# Side-chain replacements in a minibinder against ribosomal RNA large subunit methyltransferase H

The starting design is a 63-residue minibinder with three helices, set against ribosomal RNA large subunit methyltransferase H from Rhodobacterales. All structures and binding effects here are computed, not measured.

Target: MKIIILAHGKIKNGPEFDLIFDYATRFNKQFSSDFLTSLEISESNESESQFYKKVSGILDNNQSTVLLDRNGEQIDSEGLTQLVTSFSEKGTSQVSFVIGGASGFPKQLTLKAKKIIALSKMVFPHKIARLILVEQLYRAKCIINHHPYHKA

Starting design: NDEEDRRELKDAVYRYHDQGADDASDLTPGQKRELRRLARKVFPDPENARIMWRWFFGEDDDQ

Predicted complex (target, then binder):
Amino acid sequence: MKIIILAHGKIKNGPEFDLIFDYATRFNKQFSSDFLTSLEISESNESESQFYKKVSGILDNNQSTVLLDRNGEQIDSEGLTQLVTSFSEKGTSQVSFVIGGASGFPKQLTLKAKKIIALSKMVFPHKIARLILVEQLYRAKCIINHHPYHKA
Amino acid sequence: NDEEDRRELKDAVYRYHDQGADDASDLTPGQKRELRRLARKVFPDPENARIMWRWFFGEDDDQ
């Protein structure tokens, strides 16, 4: 199963890029026998409104999609692991995780979405939110593979 | 070794981003060859090398 992170804005060189590079590289290099085959990061250079229009189209096409919103269902690291596992057990080949802007998603998107999660009740800068998601997806892959990176 | 290969790839991506290269069209054929060579050292699966490349520089029309 391929995971795609959809986010608005390109992260330039800096400490957030360095950490995202490290975790995404580990995800895409380590463990060859599990169902999480690849992590793709898709950064939109278009306007925020055009980004949300694209997300609306993805939702209208019934593509497997998870919105990240601080008002969504709160999950922990084991919860995220179970979520990606449940998509794979249903035969899903690709799932998109969408990071909203600082004001969250437009209501018409949240009304269409079948899955909305929160990794925290806190509000984070967009670069930090993207880093947290990449790290937690790597952690989920480690949990699946019983790797000591994750210690309960 | 793997740590050195990852660092070498990251250093090259960093260098081209600092020079203002945002997508594949901003890179010379020589720069693309260097980056592809470095990415293949890091990623055994060519699909994952291509996925990481798309994150760094977008679609490459020459692929």

The binder's first and third helices lie along a target helix carrying F17, F21, T25 and K29. From the first, binder L9 and K10 meet target F21. From the third, binder W55 reaches between the target helix and the strand carrying I41 and E43, while binder R54 forms a salt bridge with target E40.

Each design is made from, and compared with, the best so far, called the template.

## H17Y

Binder H17, in the first helix, only grazes target K10, K12 and F17. Its replacement by tyrosine is predicted to be beneficial, and this design becomes the template.

Y17 rests against all of these residues, and the backbone of binder A21 gains a hydrogen bond to target K12. The longer ring probably fills space that histidine leaves open, outweighing some contacts lost by binder Y14.

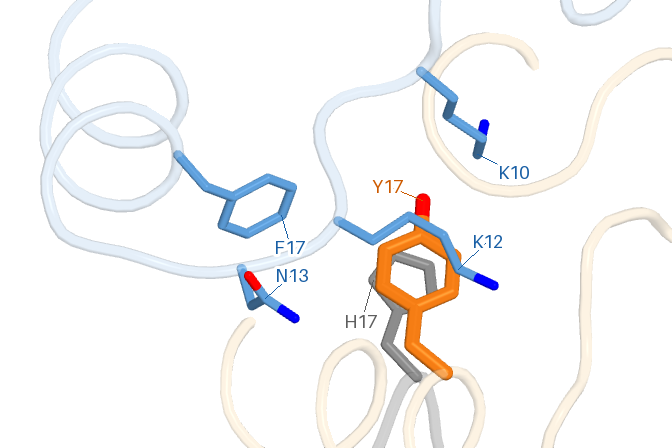
H17Y beside target K10, K12, N13 and F17, with the old side chain in gray, the new one in orange and the target in blue. Each close-up shows one of several predicted models, with close polar atoms joined by dashes; a bond that most other predictions lack is treated as absent in the text.

## D18A

Binder D18, next along the helix, has no lasting target contact in the template. The alanine design scores about level, so the template stays. A18 makes no contact either, suggesting that this acid contributes little.

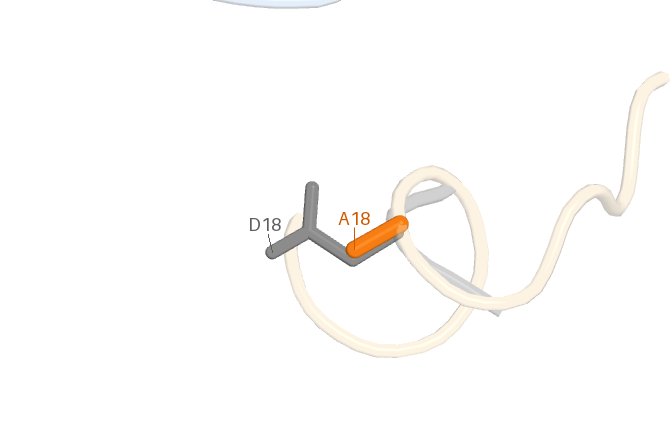
D18A, with no target residue near enough to be drawn.

## D22K/V42F/F43Y/M52N

Binder loop residue D22 pairs with target K12, and the backbone of V42 hydrogen-bonds to target K29. Binder F43 lies against target T25, N28 and K29, and M52 touches target A24. Together, the replacements are predicted to be strongly deleterious.

No reliable binding arrangement emerges. Reversing the charge beside target K12 and making position 52 polar are plausible liabilities, but the four effects cannot be separated.

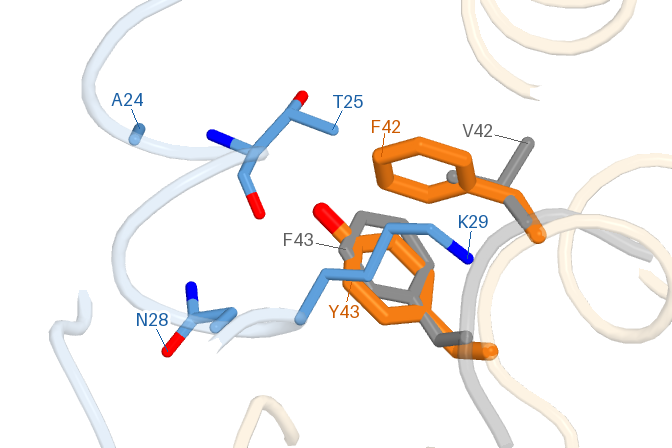
F43Y and V42F, overlaid on the template's pose, near target A24, T25, N28 and K29.

## Y14K/Y16M/D18A/I51T

Binder Y14 touches target N13 and F17 and hydrogen-bonds to target D18, while I51, in the third helix, touches target E40. Binder Y16 and D18 have no steady partners. The design scores above the template and takes its place.

K14 keeps the contact with target F17 and forms a salt bridge with target D18, which binder K10 gives up. T51 still meets target E40, and binder R54 now lies against it too. Lysine may suit position 14 by offering a hydrocarbon stem to the ring and a charge to the acid, though the gain belongs to the whole set.

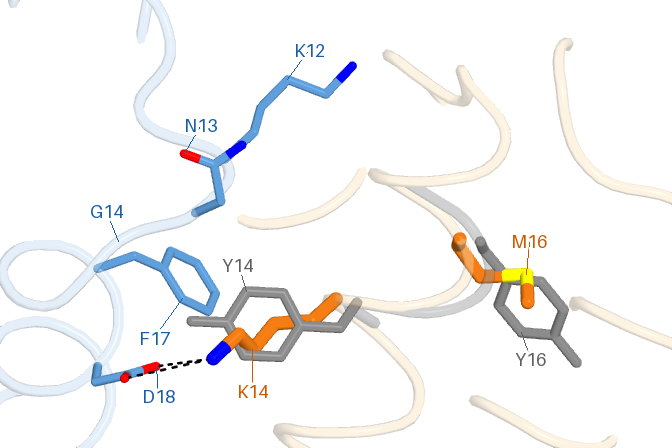
Y14K and Y16M, with target K12, N13, F17 and D18.

## V42R

Binder V42, in the second helix, holds target K29 through a backbone hydrogen bond. Arginine here scores far below the template.

The model no longer places the binder with confidence. A positive charge near target K29 may be repelled, or the larger side chain may disturb the binder's own packing.

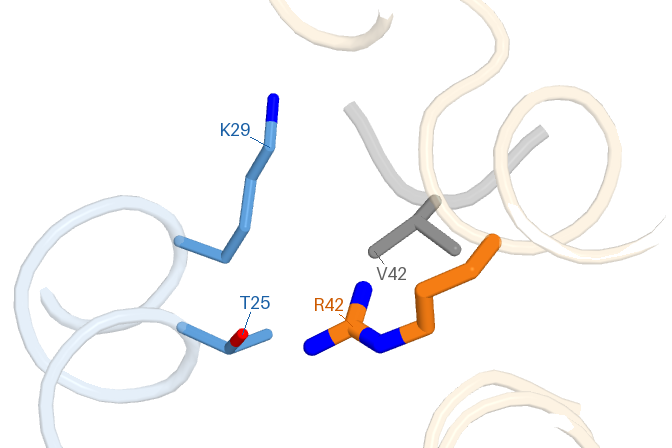
V42R near target T25 and K29.

## F43W

Binder F43, in the loop after the second helix, covers target T25, N28 and K29. The prediction for tryptophan is strongly deleterious.

W43 touches the same residues, and binder W55 adds a contact with target A24, so the contacts do not explain the drop. The larger ring may simply fit less well.

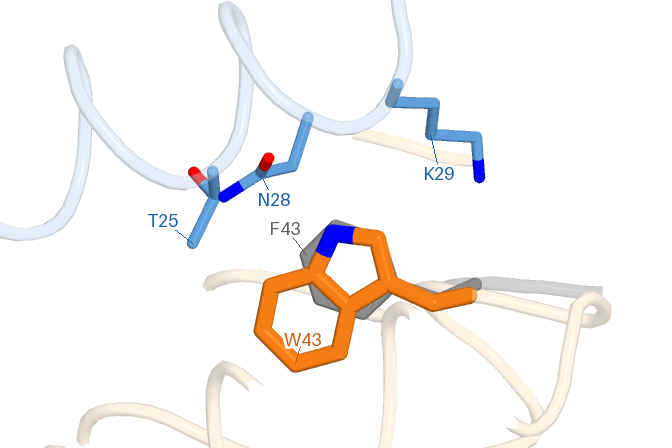
F43W against target T25, N28 and K29.

## R6V/Y17R/D23E/W55Q

Binder R6 touches target T25, Y17 lies against target K10, K12 and F17, and D23 has no steady partner. Binder W55 contacts target F17, I20, F21 and I41 and hydrogen-bonds to target K10 and E43. This combination scores far below the template.

V6 keeps target T25 and R17 gains a salt bridge with target E43, but Q55 retains only I41. Binder A21 and D22 also lose their hold on target K12. Removing the large ring from a hydrophobic patch is a likely cost, although it is not isolated.

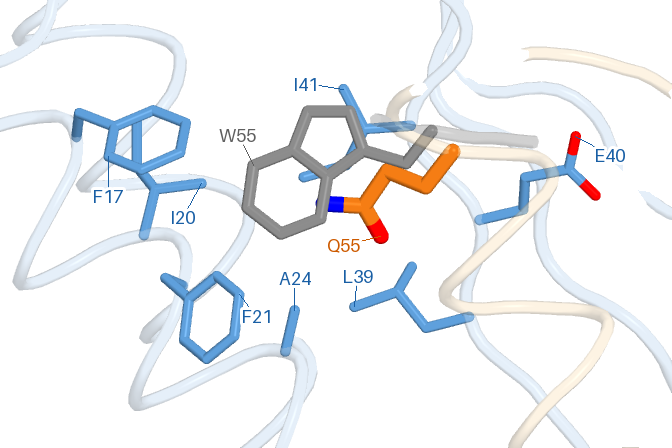
W55Q among target F17, I20, F21 and I41.

## D2K/R6Y/Y17K/D22E

Binder D2 and D22 form salt bridges with target K29 and K12, respectively. Binder R6 meets target T25, and Y17 meets target K10, K12 and F17. The replacements are predicted to be severely deleterious, leaving the binder's position uncertain.

Both new lysines occupy positions that faced target lysines, so repulsion is a reasonable but unproven explanation.

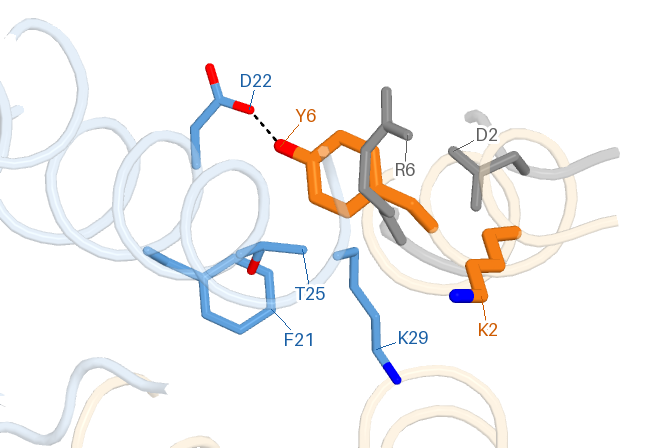
R6Y and D2K, with target F21, D22, T25 and K29.

## L9V/W55Y

Binder L9 touches target F21, which is also part of the patch under W55. With valine and tyrosine, the design falls far below the template and yields no dependable model of the complex. Both side chains shrink, which may leave target F21 poorly covered.

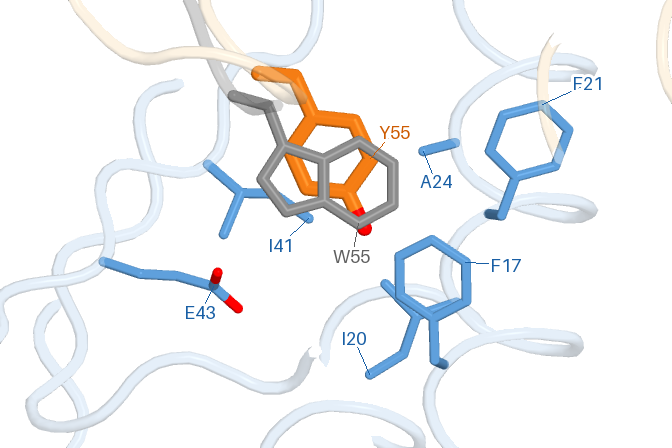
W55Y near target F17, I20, F21, I41 and E43.

## R6V/F56L

Binder R6 lies against target T25. Binder F56, in the third helix, touches target F21 and hydrogen-bonds through its backbone to target K10. The pair is predicted to be beneficial and is carried into the template.

V6 keeps the T25 contact, while L56 preserves the old interactions and also reaches target F17. Flexible leucine may settle between the target's rings more easily than phenylalanine does, but valine may share the credit.

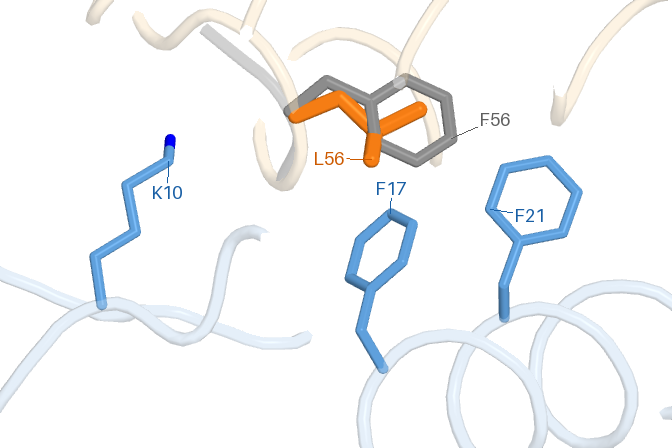
F56L beside target K10, F17 and F21.

## D23N/T51Y/M52F/W55Y

Binder D23 makes no steady contact, T51 touches target E40, and M52 touches target A24 and T25. W55 spans the patch from target F17 to E43. The design scores below the template.

Y51 adds contacts with target K2 and S38, and F52 adds F21. Y55, however, loses target F17, I20 and F21 and the hydrogen bond to E43. The neighboring gains apparently do not make up for this.

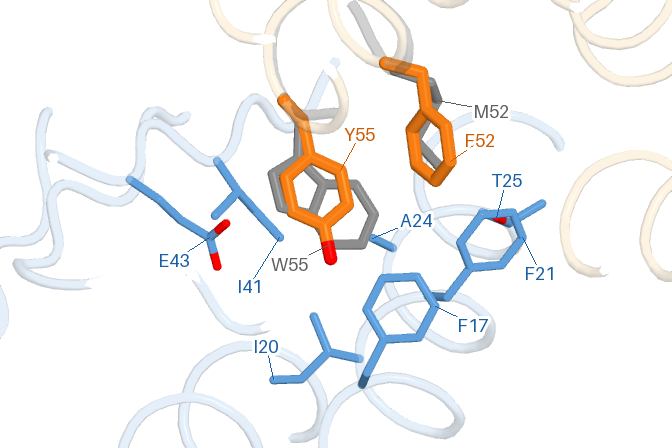
W55Y and M52F, with target F17, I20, F21, A24, T25, I41 and E43.

## D61P

Binder D61 sits in the C-terminal tail without a steady target contact. Proline is predicted to be neutral and is not kept. It too stays clear of the target, which probably accounts for the tolerance.

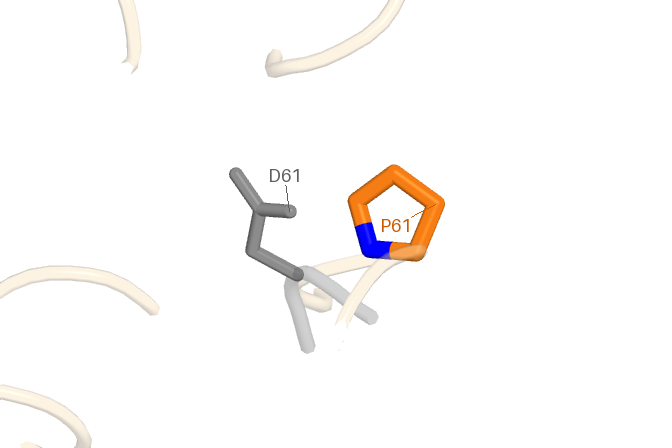
D61P, with no target residue close enough to show.

## M52S/L56F

Binder M52 covers target A24 and T25, and L56 touches target F17 and F21. These replacements score far below the template.

S52 merely brushes target N28. F56 keeps F21 but loses F17 and the hydrogen bond to target K10, and binder W55 trades target F17 for A24. Serine probably leaves a gap, though the return of phenylalanine may contribute.

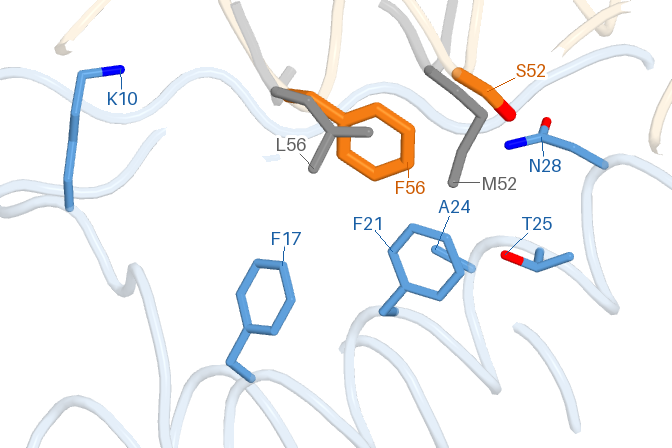
L56F and M52S near target K10, F17, F21, A24, T25 and N28.

## K10F

Binder K10 lies against target F21 and forms a salt bridge with target D22. Phenylalanine is predicted to be strongly deleterious, and no trustworthy complex results. A rigid ring cannot pair with the acid and may crowd target F21.

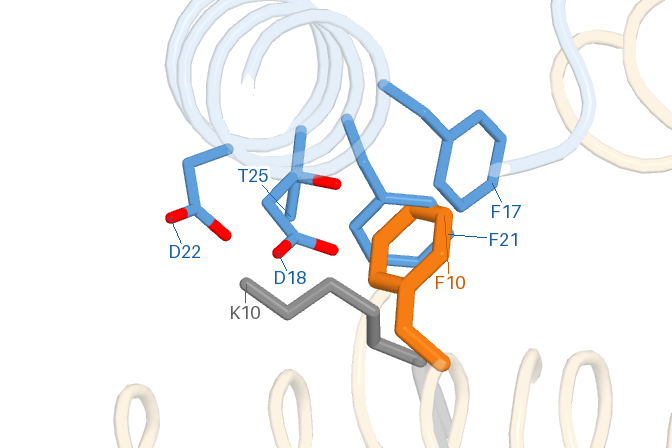
K10F, overlaid on the template's pose, near target F17, D18, F21, D22 and T25.

## D2G/K10R/Y17H/W55H

Binder D2 and K10 pair with target K29 and D22, respectively, while Y17 and W55 flank target F17. The design scores far below the template, with no well-defined placement.

Arginine preserves a charge, but glycine removes one and both histidines are smaller than the rings they replace. These losses may add up, and none can be singled out.

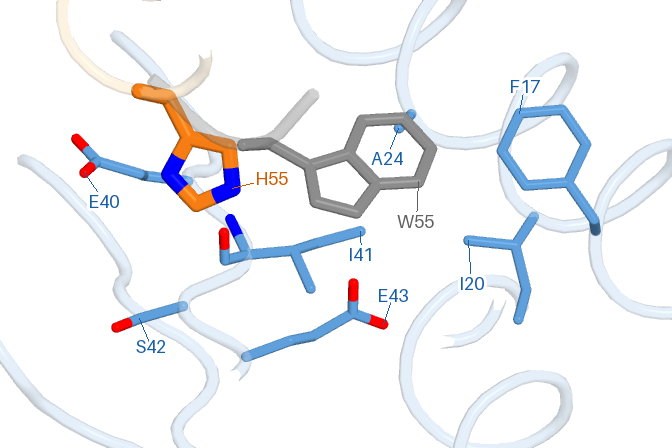
W55H, overlaid on the template's pose, with target F17, I20, I41 and E43.

## K14Y/A18D/T51I/L56F

Binder K14 touches target F17 and pairs with target D18, and A18 has no steady partner. Binder T51 meets target E40, and L56 meets target F17 and F21. Restoring their starting residues is predicted to be deleterious.

Y14 contacts target N13, F17 and D18, with a hydrogen bond in place of the salt bridge. F56 loses target F17, and binder V42 loses its hydrogen bond to target K29. The result supports the template's residues as a group.

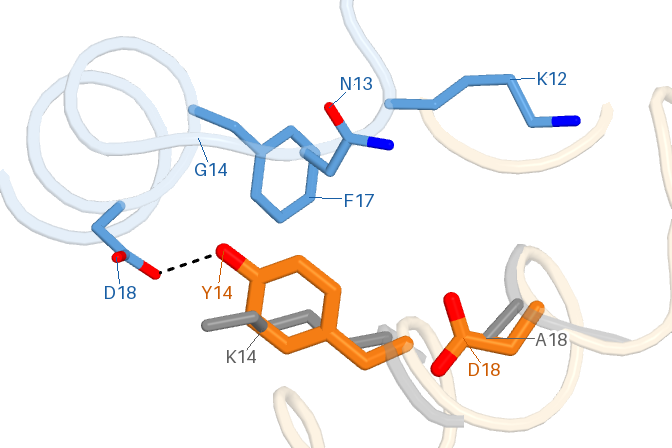
K14Y and A18D, with target K12, N13, F17 and D18.

## The final design

The best design carries R6V/Y14K/Y16M/H17Y/D18A/I51T/F56L. It scores far above the start, with a confidently predicted interface.

Final design: NDEEDVRELKDAVKRMYAQGADDASDLTPGQKRELRRLARKVFPDPENARTMWRWLFGEDDDQ

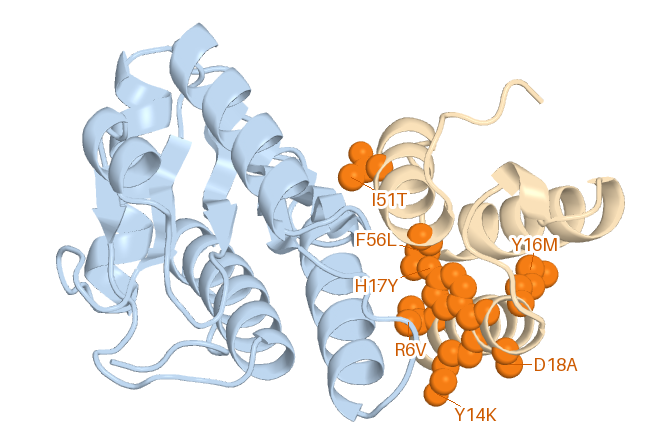
The final complex, with the target in pale blue, the binder in pale orange and side chains that differ from the start as orange spheres.

## What the target wants

The predictions favor close hydrophobic cover of target F17, I20, F21 and I41. Binder W55 supplies much of it while hydrogen-bonding to target E43, supported by L9 and L56. Tyrosine at binder position 17 suits target K10, K12 and F17, and is the only gain traced to a single replacement. Further along the target helix, the favored design uses V6, F43 and M52 around T25.

Complementary charges surround this patch: binder K10, K14 and R54 face target D22, D18 and E40, and binder D2 and D22 face target K29 and K12.

The predictions argue directly against binder V42R, F43W and K10F. They also disfavor smaller residues at 55, small polar residues at 52 and lysines facing target lysines, although that evidence comes only from combined replacements. Binder positions 18 and 61 appear tolerant of the changes tried.